# A nanobody against a CREG-like beta-barrel protein

The surface this nanobody covers centres on two loops of its target, a CREG-like beta-barrel domain-containing protein from a Candidatus Rokubacteria bacterium. One loop presents a methionine, and the other an aspartate between two phenylalanines, with a helical tryptophan nearby. All structures and binding effects described here are computed predictions, not measurements.

Target sequence: MSPPPAAPQPSYAERARKLVQLAPAGMLSTVSRRHAGHPFGSVMPYALDEQGTPLFLISAMAVHTQNLEADPRASLLVTPPDWSDNPLAGERVTLMGRAARVADDRQSVARAAYLDRHPEASQWADFGDFGFWWLEVADIYYVGGFGSMGWVTPAEYATARP

Starting nanobody: QVQLVESGGGLVQAGDSLRLSCAASGLTFSNYIMGWFRQAPGREREFVASINWEGDKVYGTDSVKGRFAISRDNAKNTMYLQMNSLKPEDTAVYYCAARDVDLPVELKIYWGQGTQVTVSS

Modelled complex:
Amino acid sequence: MSPPPAAPQPSYAERARKLVQLAPAGMLSTVSRRHAGHPFGSVMPYALDEQGTPLFLISAMAVHTQNLEADPRASLLVTPPDWSDNPLAGERVTLMGRAARVADDRQSVARAAYLDRHPEASQWADFGDFGFWWLEVADIYYVGGFGSMGWVTPAEYATARP
Amino acid sequence: QVQLVESGGGLVQAGDSLRLSCAASGLTFSNYIMGWFRQAPGREREFVASINWEGDKVYGTDSVKGRFAISRDNAKNTMYLQMNSLKPEDTAVYYCAARDVDLPVELKIYWGQGTQVTVSS
């Protein structure tokens, strides 16, 4: 009988899903409408669907929302909540994709998911300029520390367990 | 400290017009998104209209579109709501609100005390 296989290490996809589930916010990068071609950074609280798809609640008047209306390409950088003492030693993940407004028939599902994770948002969600947006993930880059890094496909990411 | 003071409310007849004002102090007015909300007796507070810091973008709830117009005068630190073709269902306390667009945290939302608008049929 062959020896049993070694216990599997968590995949980069599994590590990415766990980190995204743990962190309450990330750094959203959008393509600046005002200064064409420049990246624009925002602190962005997010919720998640069952496949780890980020969900935002953002104002139509915000700079990042105006950027997304002109060019939907975006990335979300996620770090652990307390990584600041040695930021290059910790894990991180970049989710890249295209942002899109949540469809009308999915609004209540999106609202419930977002408020479950961020209940304080019930206070401003009813300003009529706020709307829900998904980040439709096209690619993922995971860094787990020195020498531990790699690309993750959307399919691997969506099917991995946090 | 930050104060938002509404004025211009009153009792009017259906079809009349009113202009509400919100005078702001204790903040840099041109850095804030301003909005109007209203609350009828026994109902939850509802959004009416909002206007960005420069006044070039506005949003309004569907029930008031075409009848109400929001504007601001940054030199006077004042926001306005022009209400035309008033209906009895517009009867409510109207509240002024100010918030920072980049920080959707409640700590940055300031509210006025409200002004009563009553529309009789």

Numbering runs sequentially along each chain, without an antibody scheme. Initially, the binder's Ile33, Asn52 and Tyr59 lie against target Met61. Its framework residues Phe37 and Phe47 meet target Phe127, while in CDR3, its third binding loop, Arg99 pairs with target Asp129 and Ile109 touches target Trp124. Every substitution is in the binder, and each design is compared with its parent, the best design so far.

1. Arginine 99 to tyrosine with valine 105 to leucine, both in CDR3: probably a far better binder. Arg99 touches target Phe127 and Phe130 and forms a salt bridge with Asp129. Tyr99 rests against all three and hydrogen-bonds to Asp129, plausibly a good match for an acid between aromatic rings. Position 105 moves from grazing target Trp124 to grazing Ala25 and Pro45. The two effects cannot be separated, and both substitutions pass into the new parent.

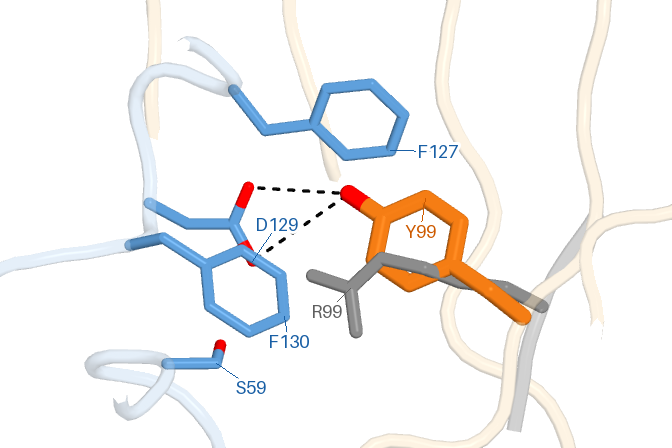
Arginine 99 to tyrosine beside target Phe127, Asp129 and Phe130, with the old side chain gray, the new one orange and target residues blue. The close-ups each come from a single predicted structure, whose polar contacts are dashed; the text follows the consensus of the predictions, so the two can differ.

2. For the variant with serine 50 to aspartate in CDR2 and leucine 107 to methionine in CDR3, predicted affinity stays about level. Ser50 only brushes target Met61 and Asp129, whereas Asp50 puts a like charge near Asp129, and the binder's Tyr99 loses its hydrogen bond there. Met107 keeps leucine's contacts with target Trp124 and Phe130 and adds Phe127. Extra packing may offset repulsion. The parent is unchanged.

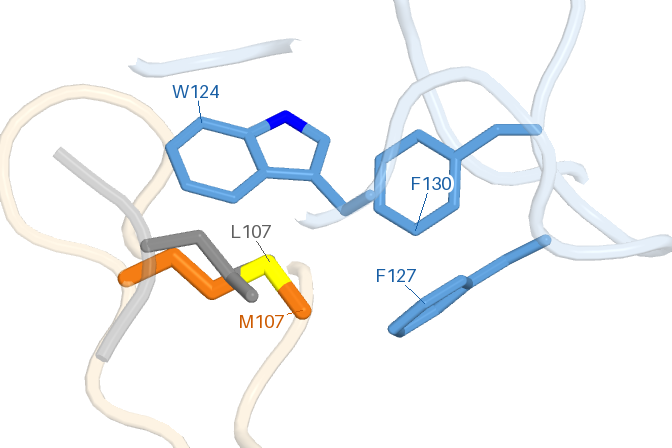
Leucine 107 to methionine, with target Trp124, Phe127 and Phe130.

3. In the computational screen, aspartate 56 to arginine in CDR2 is predicted to strengthen binding. Asp56 has no lasting contact with the target. Arg56 lies along target Met61, hydrogen-bonds to the Ala60 backbone and forms a salt bridge with Glu69. Its length and positive charge probably let it use an acidic neighbourhood that aspartate cannot. This design becomes the parent.

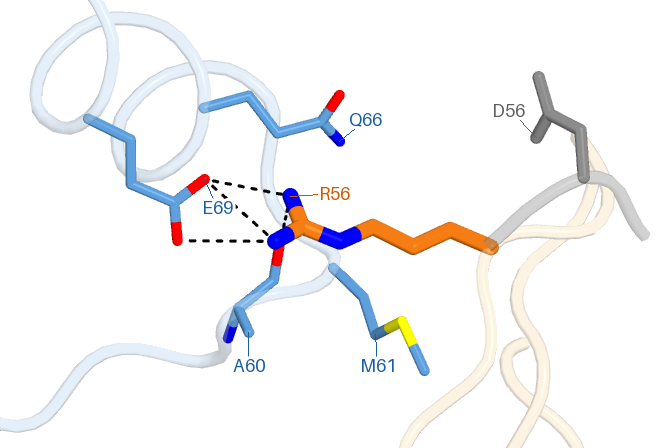
Aspartate 56 to arginine near target Ala60, Met61 and Glu69, with the old binder laid onto the new pose.

4. If isoleucine 51 to phenylalanine is made in CDR2, the binder is expected to bind far worse. Ile51 hardly reaches target Met61, and the variant cannot be placed reliably on the target, so contacts offer no explanation. This position usually points into a nanobody's core, where a bulky ring might distort the loop. Ile51 stays.

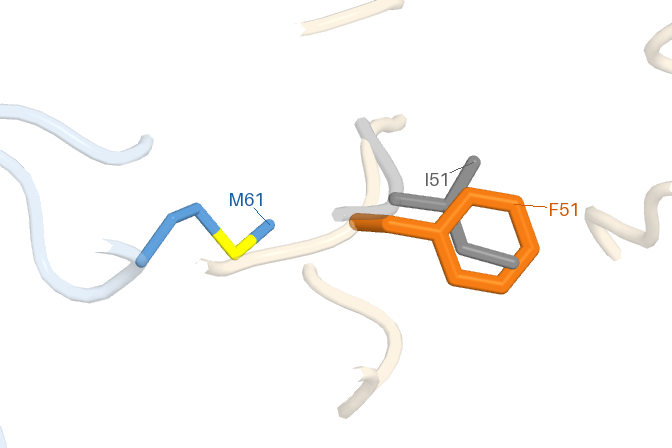
Isoleucine 51 to phenylalanine near target Met61, with the variant laid onto the parent's pose.

5. With tyrosine 99 to alanine and leucine 107 to asparagine, binding is likely to be far poorer. Ala99 still touches target Phe127 and Phe130 but lets go of Asp129. Asn107 sets a polar amide against target Trp124 and Phe130, where leucine offers hydrocarbon. The binder shifts, and its Arg56 loses its hold on target Ala60, Met61 and Glu69. Either substitution could contribute, and neither is kept.

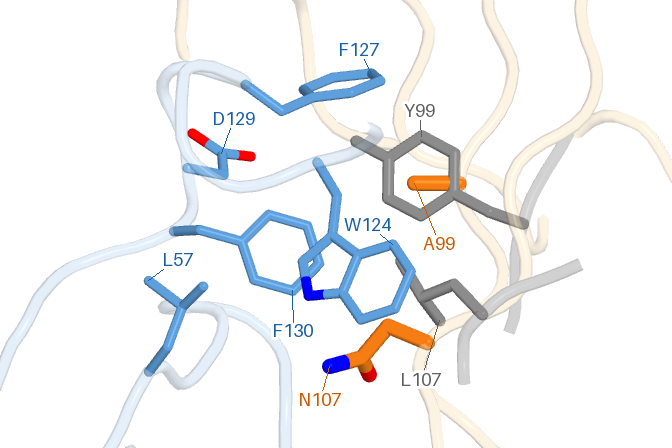
Tyrosine 99 to alanine and leucine 107 to asparagine, with target Trp124, Phe127, Asp129 and Phe130.

6. The serine 50 to lysine form is predicted to grip the target far less tightly. Ser50 sits just at the reach of target Met61 and Asp129, and with lysine no dependable bound arrangement emerges. Since the shorter aspartate is tolerated in design 2, crowding may matter more here than charge complementarity. Ser50 stays.

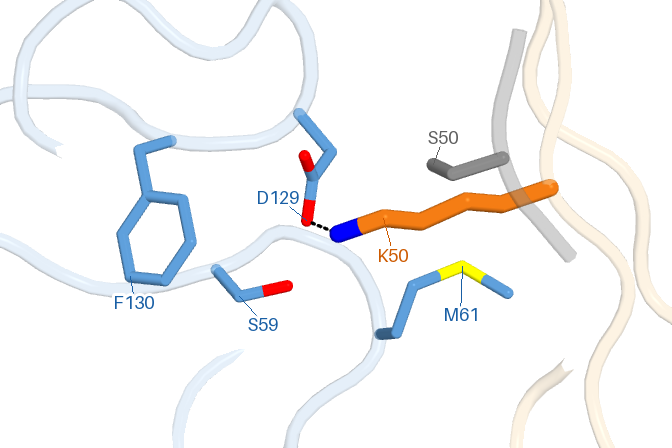
Serine 50 to lysine, with target Ser59, Met61, Asp129 and Phe130.

7. Asparagine 52 to alanine in CDR2 with glutamate 106 to asparagine in CDR3: probably a better binder. Ala52 still touches target Met61 but gives up asparagine's hydrogen bond to its backbone. Glu106 lies against target Trp124, while Asn106 has no stable partner. Elsewhere, the binder's Ser50 gains a hydrogen bond to target Asp129, Phe47 reaches that same residue, and Val101 moves onto target Met61. A smaller residue 52 may let the loops settle closer, though removing a negative charge could also help. Both substitutions enter the parent.

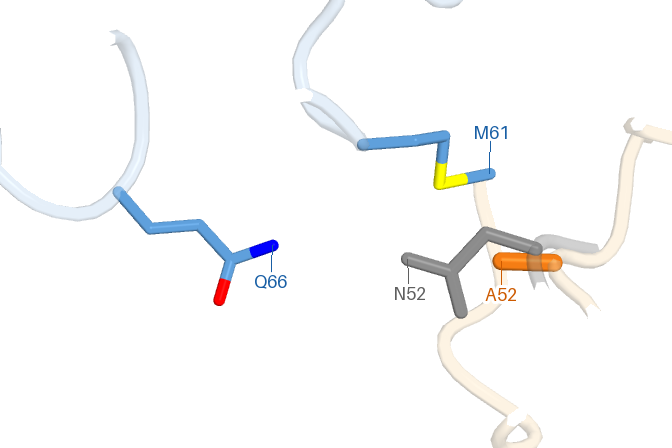
Asparagine 52 to alanine, with target Met61 and Gln66.

8. For the isoleucine 33 to valine variant, in CDR1, computed affinity holds about steady. Both branched side chains rest on target Met61, so isoleucine's extra carbon seems dispensable. The parent keeps Ile33.

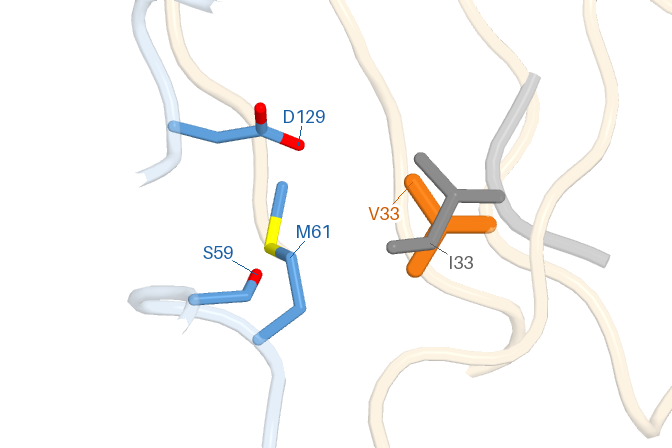
Isoleucine 33 to valine, with target Ser59, Met61 and Asp129.

9. Isoleucine 33 to valine with leucine 103 to asparagine in CDR3 is predicted to leave binding about the same. Val33 again meets target Met61. Asn103 abandons leucine's contacts with target Trp124 and Phe130, but the binder's Val101 picks up target Ser59 and Phe130, and its Asp102 hydrogen-bonds to the backbone of target Val63. The loop seems able to compensate. Neither substitution is adopted.

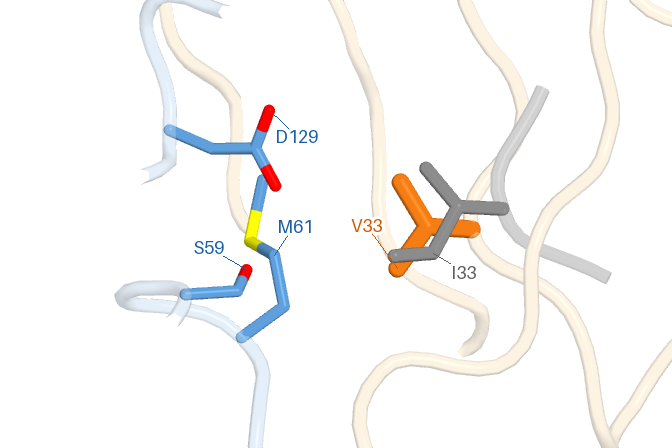
Isoleucine 33 to valine near target Ser59, Met61 and Asp129.

10. If asparagine 31 to aspartate in CDR1 and leucine 107 to isoleucine are made, the binder is expected to bind about equally well. Position 31 makes no persistent target contact in either form. Ile107 keeps target Trp124 but loses Glu120, suggesting that the latter contact matters little. The parent stands.

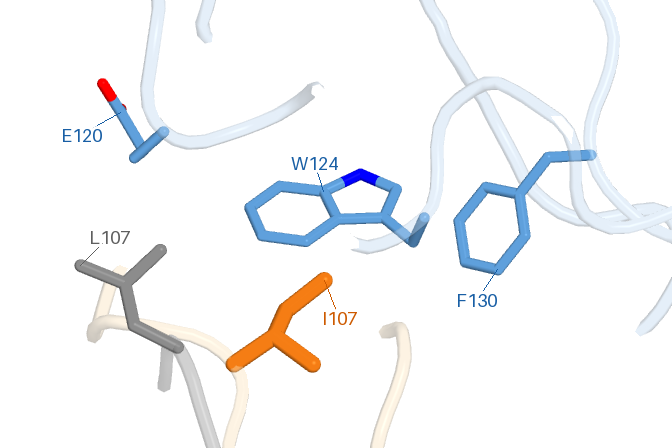
Leucine 107 to isoleucine, with target Glu120, Trp124 and Phe130.

11. With alanine 52 to asparagine and valine 58 to isoleucine, both in CDR2, binding is likely to be poorer. Position 52 still touches target Met61, and position 58 still touches Met61 and Asp129. However, the three contacts that the binder's Phe47, Ser50 and Val101 gain in design 7 disappear. This fits a preference for a small residue 52, although the larger Ile58 may share responsibility. Neither is carried forward.

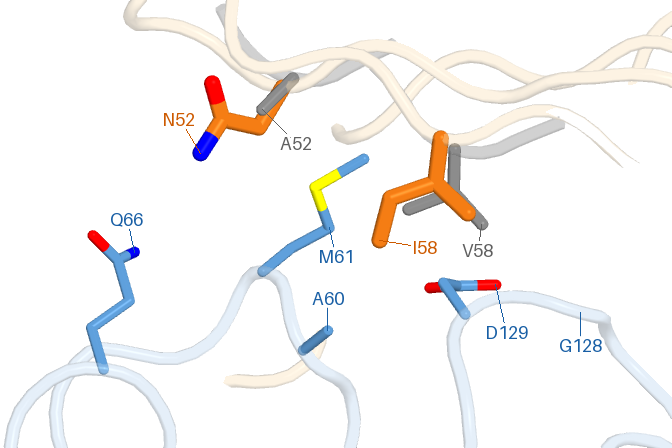
Valine 58 to isoleucine and alanine 52 to asparagine, with target Ala60, Met61, Gly128 and Asp129.

12. The tyrosine 99 to leucine form is predicted to hold the target far less tightly. Leu99 keeps target Phe127 and Phe130 but neither touches nor hydrogen-bonds to Asp129, and the binder's Val101 leaves target Met61 and Ala62. Hydrophobicity alone appears insufficient. Because design 2 tolerates losing the hydrogen bond, tyrosine's ring and reach probably matter alongside its hydroxyl. Tyr99 stays.

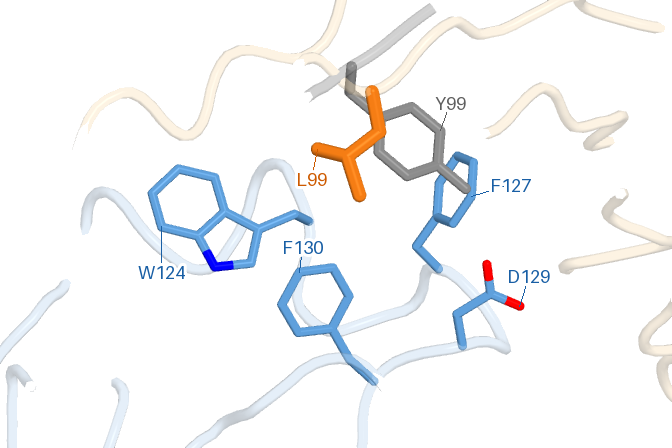
Tyrosine 99 to leucine, with target Trp124, Phe127, Asp129 and Phe130.

13. Isoleucine 33 to valine with lysine 57 to threonine in CDR2: probably a neutral change. Val33 preserves the contact with target Met61, which both lysine and threonine at 57 only skim. The binder's Arg56 additionally touches target Gln66, without evident benefit. The parent is retained.

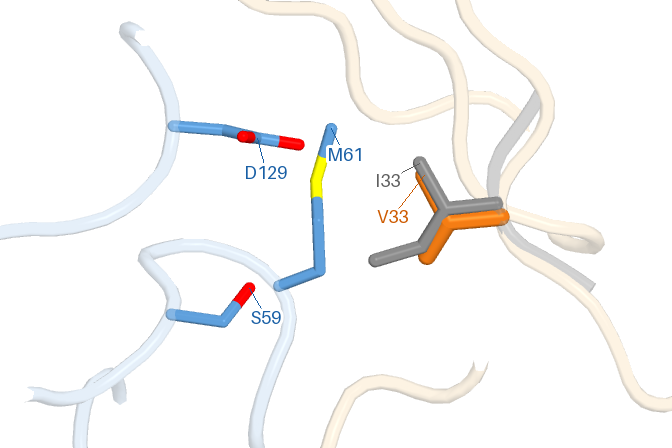
Isoleucine 33 to valine beside target Ser59, Met61 and Asp129.

14. For the variant with isoleucine 33 to valine and leucine 107 to isoleucine, predicted affinity is essentially level. Val33 stays on target Met61, and Ile107 keeps Trp124 while trading Glu120 for Phe130. The binder's Leu103 leaves both aromatic residues as its Val101 reaches target Phe130, so these hydrophobic side chains seem able to cover for one another. The parent is unchanged.

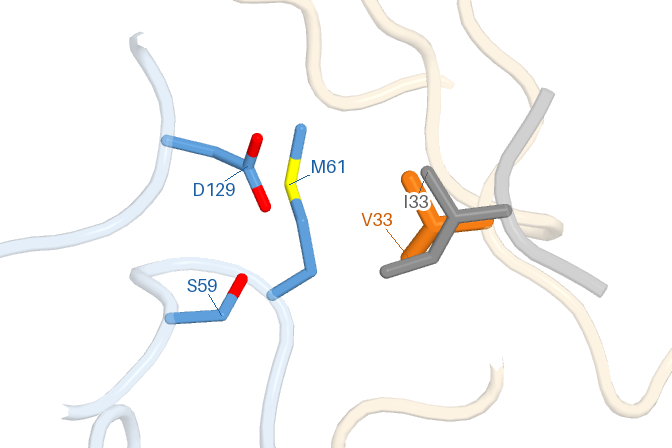
Isoleucine 33 to valine, shown with target Ser59, Met61 and Asp129.

15. In the computational screen, arginine 56 to valine is predicted to weaken binding. Val56 scarcely reaches target Met61 and can form neither the hydrogen bond to Ala60 nor the salt bridge with Glu69. Together with design 3, this suggests that arginine contributes through its own interactions, beyond simply replacing an acid. Arg56 stays.

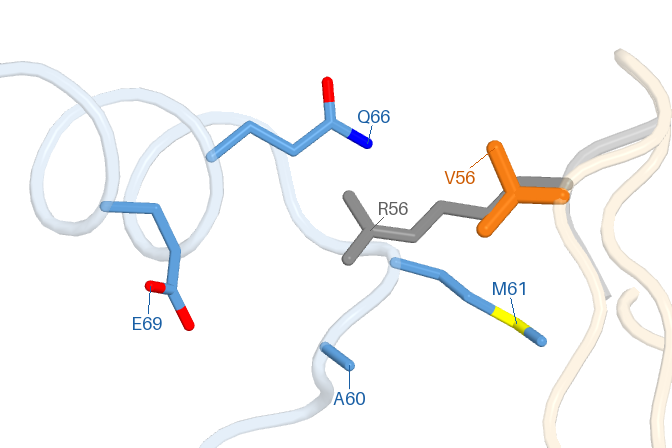
Arginine 56 to valine, with target Ala60, Met61 and Glu69.

16. If isoleucine 33 to glutamate and leucine 105 to isoleucine are made, the binder is expected to bind worse. Glu33 still touches target Met61 but brings a charge to a nonpolar contact, and the binder's Phe47 and Ser50 lose target Asp129. Ile105 only brushes target Val43 and Pro45, against which the parent's Leu105 now sits. Either substitution could explain the decline, and neither is kept.

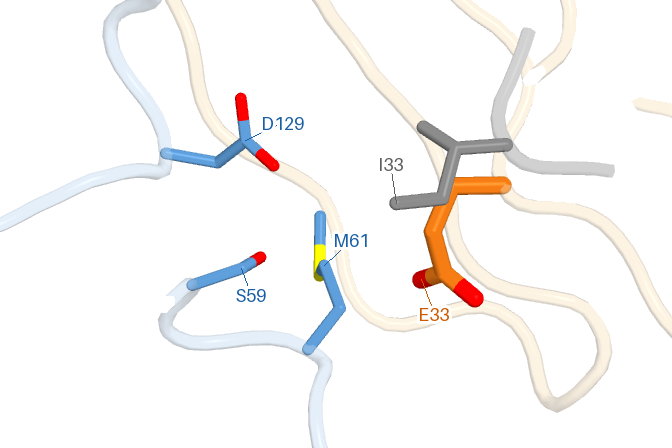
Isoleucine 33 to glutamate, with target Ser59, Met61 and Asp129.

The best design overall is design 7, which carries Ala52, Arg56, Tyr99, Leu105 and Asn106. It is predicted to bind far better than the starting nanobody, with a confidently modelled interface.

Final nanobody: QVQLVESGGGLVQAGDSLRLSCAASGLTFSNYIMGWFRQAPGREREFVASIAWEGRKVYGTDSVKGRFAISRDNAKNTMYLQMNSLKPEDTAVYYCAAYDVDLPLNLKIYWGQGTQVTVSS

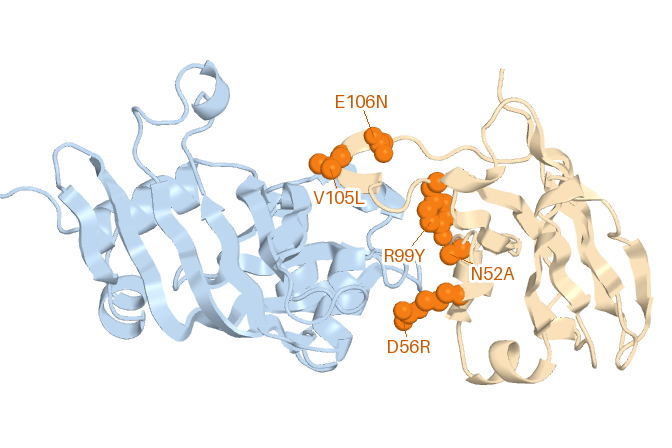
The final complex, with the target pale blue, the binder pale orange and side chains that differ from the start as orange spheres.

The predictions favor a binder that covers target Met61 and the Phe127–Phe130 loop while supplying polar partners for the nearby acids. The clearest preferences are tyrosine at binder position 99, spanning target Phe127, Asp129 and Phe130, and arginine at 56, reaching target Ala60 and Glu69. Around target Met61, they favor isoleucine or valine at 33 and, less certainly, alanine at 52. A small serine at 50 suits target Asp129.

The binder's Phe37, Phe47, Ile109 and Trp111 surround target Phe127, although their importance is untested. Leucine at 105 meets target Val43 and Pro45, and several hydrophobic side chains at 107 suit target Trp124. Positions 31, 57 and 103 appear more forgiving. The predictions argue against phenylalanine at 51, lysine at 50, leucine at 99, and aspartate or valine at 56. Alanine at 99, asparagine at 107 and glutamate at 33 also look unfavorable, though each appears only alongside another substitution.